Binding this site on the energy transducer TonB from Sporocytophaga is a problem of mixed chemistry. Greasy side chains on a helix and a neighboring strand lie among polar groups, exposed backbone and several positive charges, and a binder has to cover the former without stranding the latter.

The target sequence is: MFRFILLFILILPVKTFGQNYKAAESSADSIIPATFKGDLQKFLVKTLKYPPEAVKEGIQGKVVVAFSVDTNGVISNPRVEKSVHESLDNEALRLIRLMPPWNPATQNGKTVMSEKSFPVIFRVTEK

The starting binder, a nanobody, is: QVQLQESGGGLVQPGGSLRLSCAASGTLSDKYFVGWYRQAPGKERELVASILGNAIEIYAESVEGRFTISRDNVKNTLYLQMNSLKPEDTAMYYCRDSYTDSWGQGTQVTVSS

Backbone model:
């Protein structure tokens, strides 16, 4: 009786309950990352510039800016995680500071604070 | 209007590589970003990689270091080299020229063991 009640509850809802429990655990462990809200390509073309002094001096490379996105999508603490040169670093930081609020990250359907990394690669091409 | 056609998708194992191509019927803009988007089932399209001329490349954080965008202005073709593929990269991949707001029909990438 005791085992059959648990097995029948667990067997009938155990396949559903065990699968639901595993699905709920997987769902609880998963996070949907924060995303830029709107048309990122069009925002970039209006905002991001190759600094003219960097072009003139042949300065190029990958800058990585990190920042926090809160539960309302507000960006805070923009910082250079991978530096190349002051001119490129400042331009990448400027881009992030001008971004509108993002779609915040979610976990189990609830918004959560998250960290984002935004790499920008500047290339001086003579091809 | 520029017409865009993607190719190079397919089924690949985790850790594998694919190279996507996007052929344009005319000149791809060099003053606007052109790039790759992807859409997994039940999700919105997301920007994967974007390039302005040959000067500035932007990547989604989830693909940084694994994917490389490039363009061939003689062939009017945009490429996406996709390395170290993961199951979460499974999606329909679309090419976009943001100047003309032109989209391709997409090419399916499936990463599965």
């Amino acid at each position: 009786m005791f085992r059959f009640i648990l097995l029948f509850i667990l067997i009938l809802p155990v396949k559903t309950f065990g699968q639901n429990y595993k699905a709920a655990e997987s769902s609880a462990d998963s996070i949907i990352p924060a995303t830029f809200k709107g048309d990122l390509q069009k925002f970039l073309v209006k905002t991001l510039k190759y600094p003219p002094e960097a072009v003139k001096e042949g300065i190029q490379g990958k800058v990585v800016v990190a920042f926090s996105v809160d539960t309302n999508g507000v960006i805070s603490n923009p910082r250079v995680e991978k530096s190349v040169h002051e001119s490129l670093d400042n331009e990448a930081l400027r881009l992030i500071r001008l971004m509108p609020p993002w779609n915040p990250a979610t976990q189990n359907g609830k918004t959560v604070m998250s960290e984002k990394s935004f790499p920008v690669i500047f290339r001086v091409t003579e091809k | 209007q520029v017409q865009l056609q993607e190719s190079g998708g397919g089924l690949v194992q985790p850790g594998g590589s694919l190279r996507l191509s996007c052929a344009a019927s005319g000149t791809l803009s060099d003053k606007y970003f052109v790039g790759w988007y992807r859409q997994a089932p039940g999700k919105e399209r997301e920007l994967v990689a974007s390039i302005l001329g040959n000067a500035i490349e932007i990547y989604a954080e989830s693909v940084e270091g694994r994917f490389t965008i490039s363009r061939d202005n003689v062939k009017n073709t945009l490429y996406l080299q996709m390395n170290s593929l993961k199951p979460e990269d499974t999606a329909m991949y679309y090419c976009r020229d943001s100047y003309t707001d032109s989209w391709g029909q997409g090419t399916q990438v499936t990463v599965s063991s």

All structures and binding effects here are inferred by computation, and none has been observed experimentally. Residues are numbered sequentially along each chain, without an antibody numbering scheme. Every change is made in the binder, and each candidate is built from and compared with the incumbent, the best design so far.

At the outset, the binder's CDR2 loop runs along the target strand bearing I121 and R123, while CDR1, CDR3 and nearby framework residues face the target helix bearing Q41.

R to H at position 96, in CDR3: keep or toss? The arginine forms a salt bridge with target D39 and a hydrogen bond with Q41, near the like charge of K42. Toss; predicted binding worsens sharply. No reliable bound arrangement emerges. Histidine is shorter and mostly uncharged, so it probably cannot replace the link to D39.

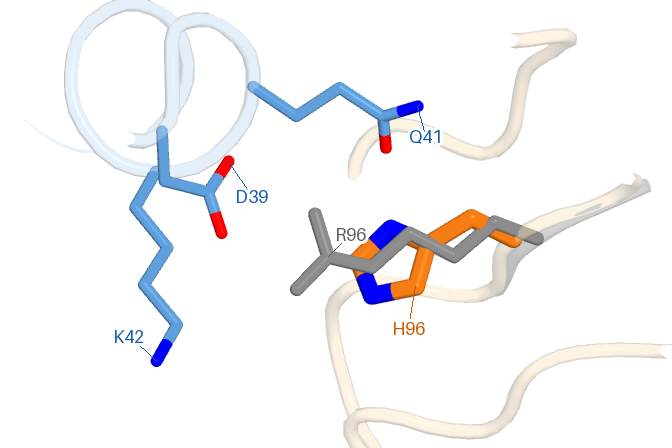
R to H at position 96, with the old side chain gray, the new one orange, and target D39, Q41 and K42 blue. Only one of the repeated predictions is pictured each time, with dashes for its possible hydrogen bonds; the text goes by what most predictions agree on, which may be fewer bonds.

Do three CDR2 changes, S to F at position 50, A to S at 55 and Y to S at 59, weaken or strengthen predicted binding? The old residues respectively hydrogen-bond to target Q41, touch target Y50 while pairing backbones with R123, and rest on I121. The changes are predicted to weaken it. Binder S55 keeps its contacts, but F50 swaps the hydrogen bond for packing against target Q41 and L44, and S59 only grazes P119. Binder L47 also loses its contacts, and a new backbone bond from F33 to target Q41 apparently cannot compensate.

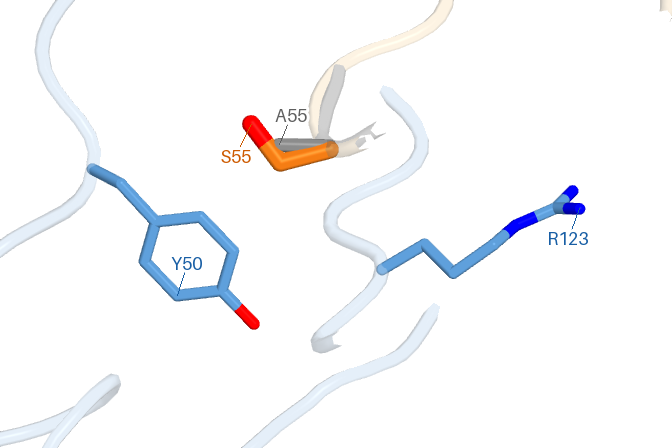
A to S at position 55, beside target Y50 and R123.

What is the effect of Y to N at position 32, S to Q at 98 and Y to E at 99? In CDR1, Y32 touches target V45; in CDR3, S98 touches target Q41 and Y99 has no steady partner. Unfavorable: modelled binding suffers. Binder N32 still meets target V45, Q98 reaches both Q41 and K42, and E99 finds no partner. Binder S50 loses its hydrogen bond to Q41, which may contribute.

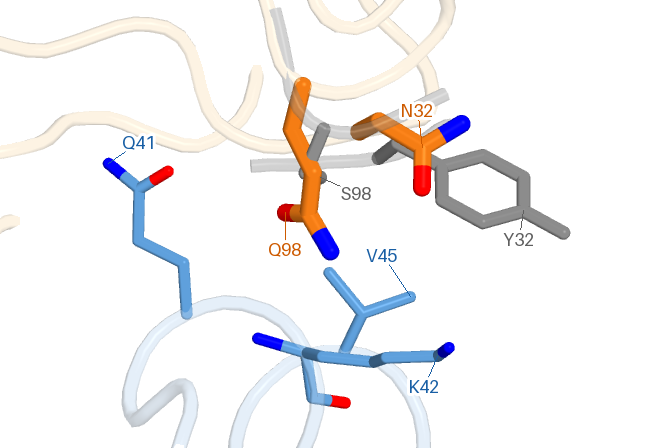
S to Q at position 98 and Y to N at 32, with target Q41, K42 and V45.

Does a candidate with S to P at position 50 and A to D at 55 at least match the incumbent? The serine hydrogen-bonds to target Q41, and the alanine sits against target Y50 and the R123 backbone. No, it is predicted to fall far short. Its placement becomes uncertain. Proline lacks the hydroxyl and may distort the binder's strand, while aspartate may be awkward beside an aromatic ring.

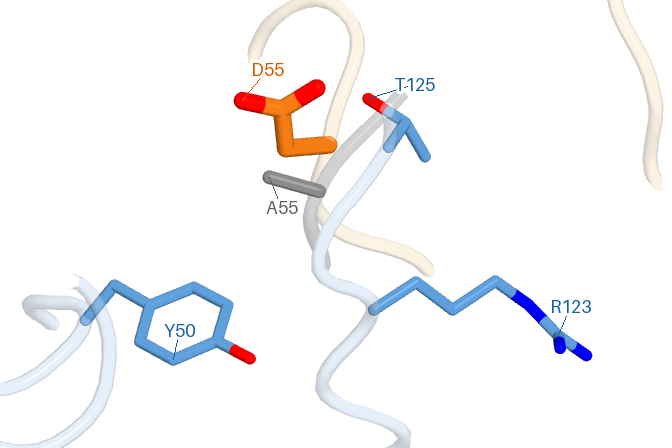
A to D at position 55, overlaid on the earlier pose near target Y50, R123 and T125.

Would F to Y at position 33, G to R at 35 and N to R at 54 make predicted binding weaker or stronger? In CDR1, F33 covers target Q41, L44 and V45, and G35 brushes Q41; in CDR2, N54 touches target T125. Much weaker, by prediction. The model settles on no convincing complex. Crowding by arginine where glycine left room is one plausible cause among the three changes.

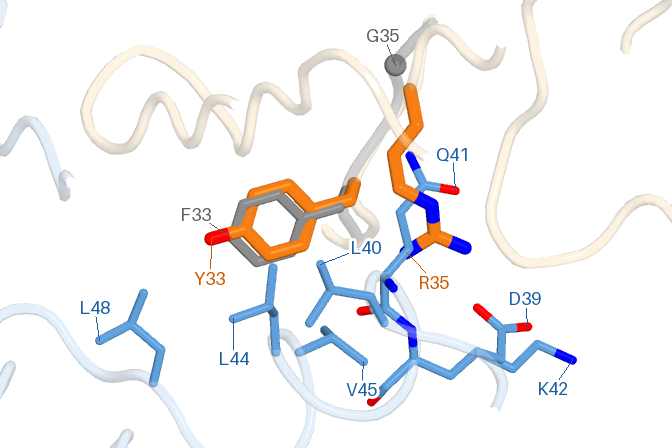
F to Y at position 33 and G to R at 35, overlaid on the earlier pose near target Q41, L44 and V45.

E to D at position 57 and S to D at 98: keep or toss? In CDR2, E57 pairs backbones with target I121, lies against I121 and R123, and forms a salt bridge with R123; S98 touches target Q41. Toss; computed binding is far worse, with no dependable docking. The shorter acid at 57 may cover the strand poorly, and a charge at 98 may be costly to bury.

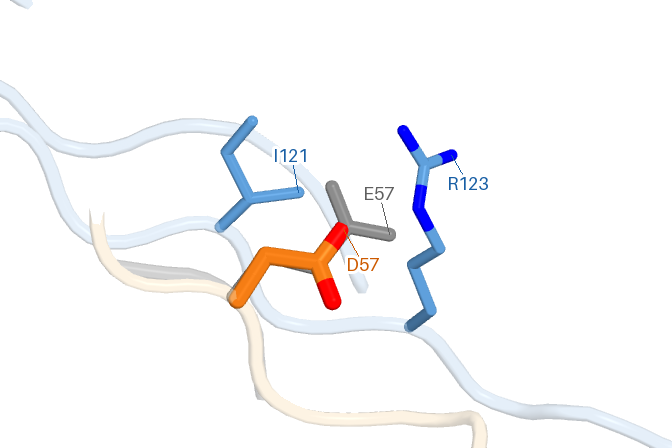
E to D at position 57, overlaid on the earlier pose beside target I121 and R123.

Do N to G at position 54 and A to L at 55 weaken or strengthen computed binding? These CDR2 neighbors touch target T125 and Y50 respectively, and A55 also bonds to the R123 backbone. The changes weaken it in the model. Binder G54 only skims target R123 and T125, while L55 retains the backbone bond but leaves Y50. Thinner packing at this turn may explain the loss.

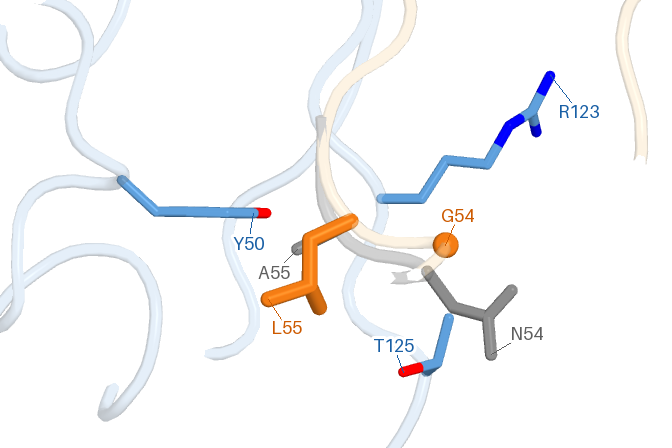
A to L at position 55 and N to G at 54, with target Y50, R123 and T125.

How do I to Y at position 56 and D to G at 101 affect binding? In CDR2, I56 nestles among target L48, Y50 and F122; in CDR3, D101 has no lasting contact. Very unfavorably, by prediction. The binder finds no well-defined seat. Tyrosine may be too bulky and polar for that hydrophobic hollow, though glycine could also loosen CDR3.

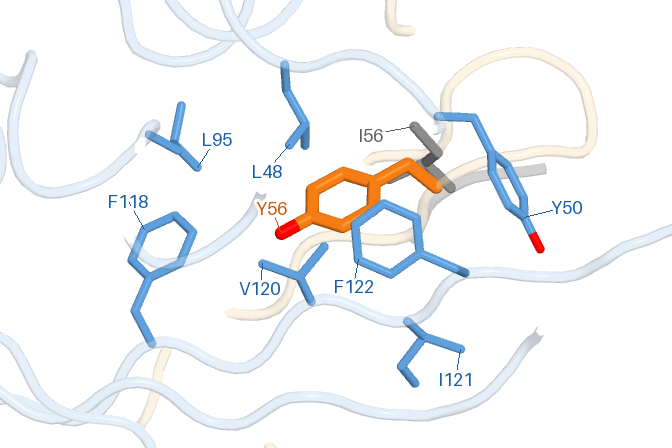
I to Y at position 56, overlaid on the earlier pose among target residues including L48, Y50 and F122.

Is a candidate with Y to G at position 32, G to R at 35 and A to G at 55 at least as good as the incumbent? The old residues meet target V45, Q41 (lightly), and Y50 and R123, respectively. No, its expected binding is far poorer, and its orientation is unresolved. The glycines remove packing surface and add flexibility, while arginine at 35 again risks crowding.

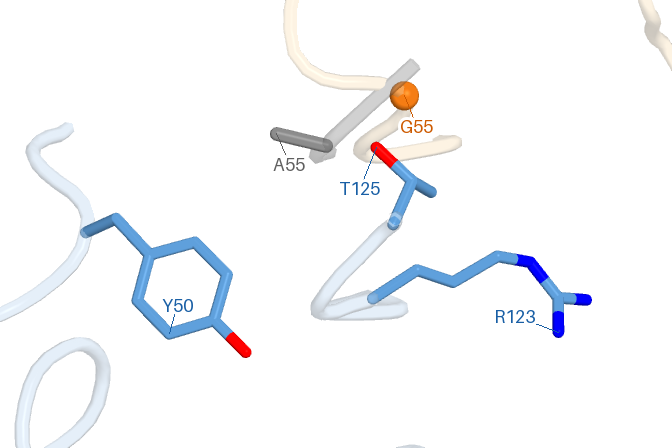
A to G at position 55, overlaid on the earlier pose near target Y50, R123 and T125.

Would V to Y at position 34, A to R at 55 and E to F at 57 make predicted binding weaker or stronger? In CDR1, V34 just reaches target Q41; A55 and E57 pair with the target strand, A55 also touching Y50 and E57 forming its salt bridge with R123. Stronger, the model predicts, and this becomes the incumbent. Binder Y34 bonds through its backbone to target Q41, R55 keeps alanine's contacts, and F57 stays against I121 and R123 with its backbone bond intact. The salt bridge goes, as does binder Y32's contact with V45. A broad ring may cover the strand better than an acid, but no single change can take the credit.

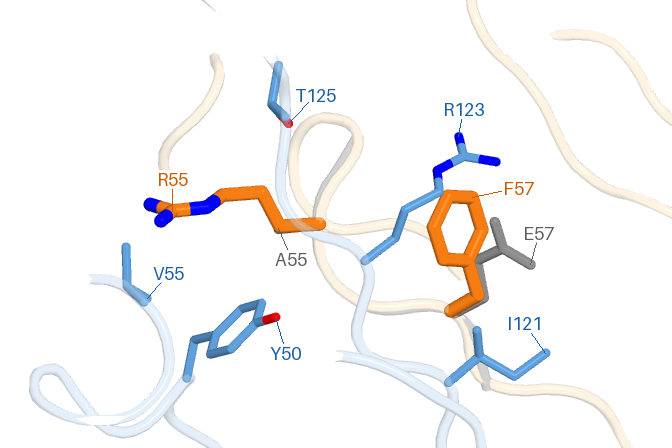
A to R at position 55 and E to F at 57, with target Y50, I121 and R123.

Y to T at position 34, R to L at 55 and F to E at 57: keep or toss? The three currently hold target Q41, Y50 and R123, and I121 and R123, respectively. Toss; predicted binding worsens. Binder L55 keeps its contacts, E57 restores the salt bridge and Y32 regains target V45, but T34 loses the bond to Q41. The salt bridge seems insufficient to offset what is given up.

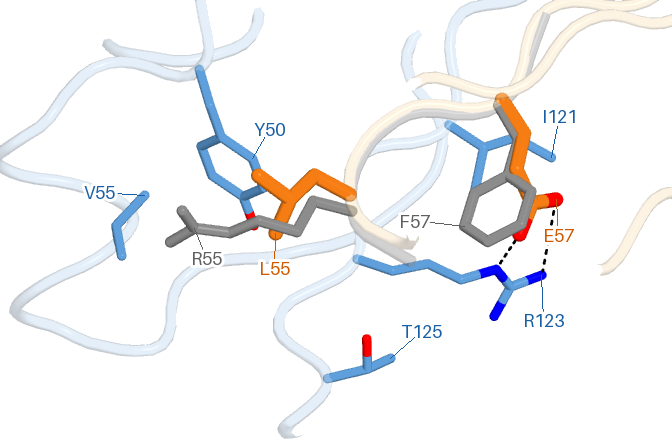
R to L at position 55 and F to E at 57, with target Y50, I121 and R123.

Do G to Q at position 35 and I to T at 58 weaken or strengthen modelled binding? The glycine lies close to target Q41, and I58, in CDR2, sits among target L44, F118 and V120. The changes greatly weaken it, the model suggests, leaving no trustworthy pose. Threonine brings a hydroxyl into a greasy patch, and glutamine may not fit the space at 35.

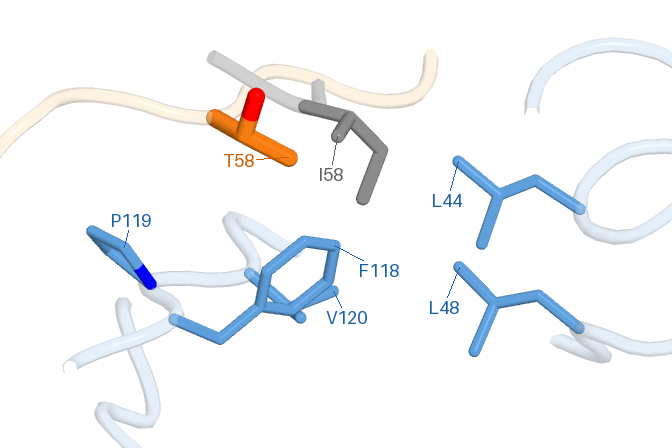
I to T at position 58, with target L44, F118 and V120.

What does Y to R at position 99 do to binding? This CDR3 tyrosine has no consistent contact with the target. The effect is favorable: computed binding improves, and the change is carried forward. The arginine merely grazes target K42, so direct contact explains little. Nearby hydrogen bonds rearrange: the backbones of binder G35 and R96 now engage target Q41, replacing bonds from Y34, Y37 and the R96 side chain, while Y37 turns to target D39. The benefit may come from this reseating.

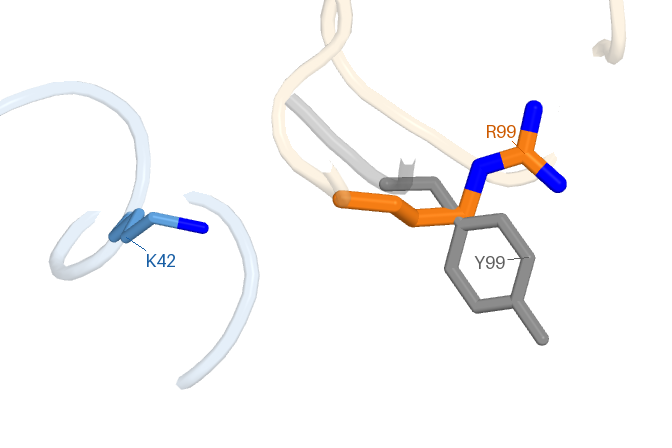
Y to R at position 99, beside target K42.

Does L to I at position 52 give a binder at least as good as the incumbent? This CDR2 leucine makes no steady target contact. No, it falls short in the prediction. Binder I52 reaches target L44 and I56 gains K49, but the newly formed hydrogen bonds to Q41 and D39 disappear. Branching nearer the backbone may shift the binder enough to undo them.

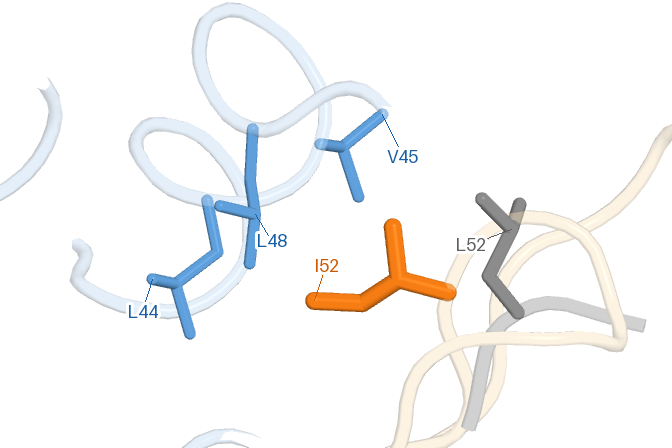
L to I at position 52, with target L44, V45 and L48.

Would F to Y at position 33, I to L at 58 and Y to I at 59 make predicted binding weaker or stronger? Binder F33 lies on the target helix, I58 contacts target L44, F118 and V120, and Y59 covers I121. Far weaker, the model predicts, with no clear binding geometry. These changes look conservative, but an added hydroxyl and two altered shapes may together spoil a close fit.

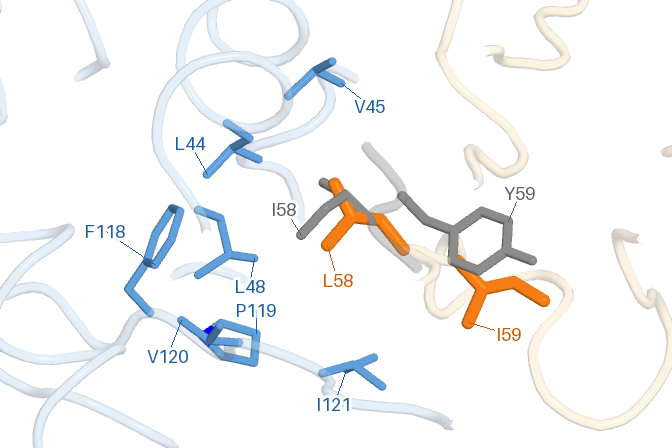
I to L at position 58 and Y to I at 59, with target L44, F118, V120 and I121.

G to P at position 35, D to E at 97 and R to K at 99: keep or toss? The G35 backbone bonds to target Q41, while D97 and R99 in CDR3 lightly touch target Q41 and K42 respectively. Toss; modelled binding drops steeply, and the complex is poorly defined. Proline has no backbone NH and restricts the chain, making it a likely suspect.

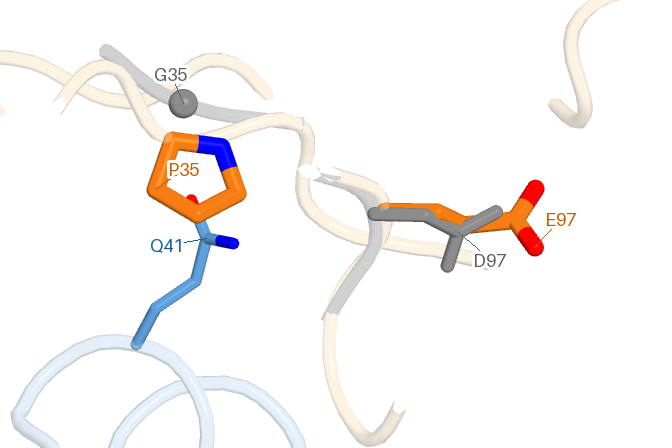
G to P at position 35 and D to E at 97, overlaid on the earlier pose beside target Q41.

Do G to Q at position 35 and S to L at 50 weaken or strengthen computed binding? Both old residues hydrogen-bond to target Q41, the glycine through its backbone. The changes are expected to weaken it severely. No credible placement is found. Leucine cannot replace the hydroxyl's bond, and both larger side chains probably crowd Q41.

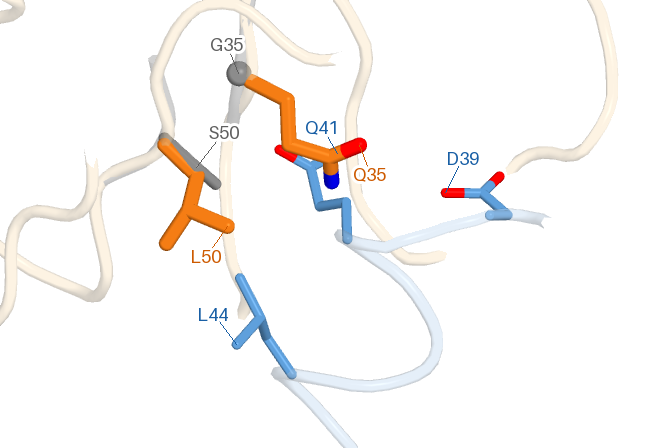
G to Q at position 35 and S to L at 50, overlaid on the earlier pose near target D39, Q41 and L44.

What is the effect of F to A at position 33 and G to R at 53? The phenylalanine spans target Q41, L44 and V45, while the CDR2 glycine has no regular partner. Favorable: predicted binding improves, giving a new incumbent. Binder A33 still touches target Q41 and V45, and L52 gains L44 and L48, though S98 loses V45. Binder R53 hydrogen-bonds to the backbone of target V45 and L48, despite the like charge of K49 nearby. Removing the ring may let CDR2 approach while arginine satisfies carbonyls at the helix end, but neither change is tested alone.

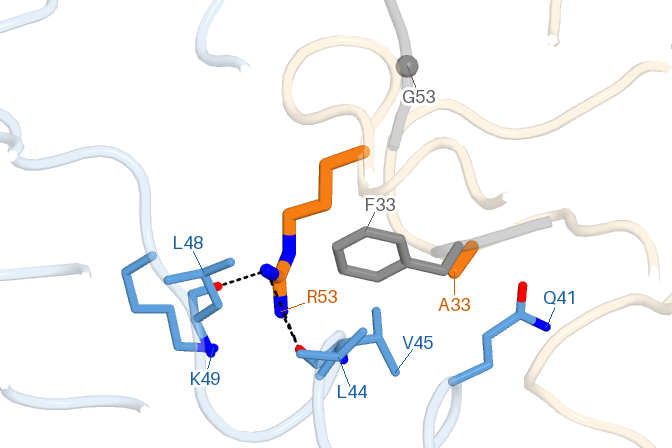
F to A at position 33 and G to R at 53, with target Q41, L44, V45, L48 and K49.

Does L to V at position 52 at least match the incumbent? The leucine now lies against target L44, V45 and L48. Yes, it roughly matches it in the model, so the incumbent stays. Valine keeps L44 and V45 but misses L48. Backbone bonds to target Q41 from binder G35 and R96 give way to one from S98, and binder R96 and D101 come near like charges. The contacts do not clearly explain the tie.

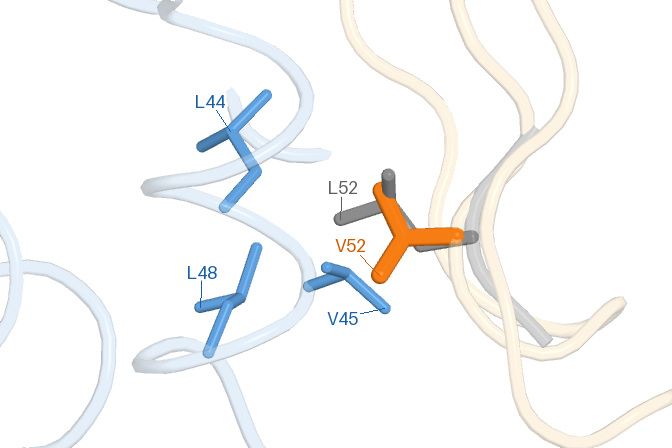
L to V at position 52, with target L44, V45 and L48.

The best design overall carries F to A at position 33, V to Y at 34, G to R at 53, A to R at 55, E to F at 57 and Y to R at 99. It is predicted to bind far better than the start, with a confidently modelled interface.

Its sequence is: QVQLQESGGGLVQPGGSLRLSCAASGTLSDKYAYGWYRQAPGKERELVASILRNRIFIYAESVEGRFTISRDNVKNTLYLQMNSLKPEDTAMYYCRDSRTDSWGQGTQVTVSS

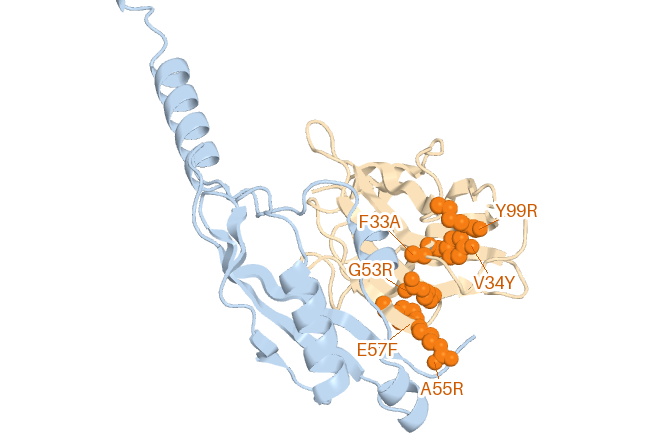
The final complex, with the target pale blue, the binder pale orange and side chains that differ from the start as orange spheres.

The predictions favor a binder that surrounds target Q41 with hydrogen bonds and leaves it room. That means glycine at binder position 35, serine at 50, tyrosine at 37, and arginine at 96 to pair with target D39. Every candidate replacing G35 or S50 fares worse, although always alongside other changes.

On the hydrophobic surface, they favor binder I56 and I58 against target L44, L48, Y50, F118, V120 and F122, with leucine or valine at 52. Alanine at 33 together with arginine at 53 suits the helix and its exposed backbone. Along the target strand, they favor backbone pairing from binder R55 and F57, with the rings of F57 and Y59 over I121; a salt bridge to R123 appears dispensable. At the rim, binder E61, E64 and D101 meet target K116, K62 and K42, and arginine at 99 seems to help indirectly.

The predictions argue against histidine at 96, isoleucine at 52 and, less conclusively, bulk or proline near target Q41 and polar groups at binder positions 56 and 58.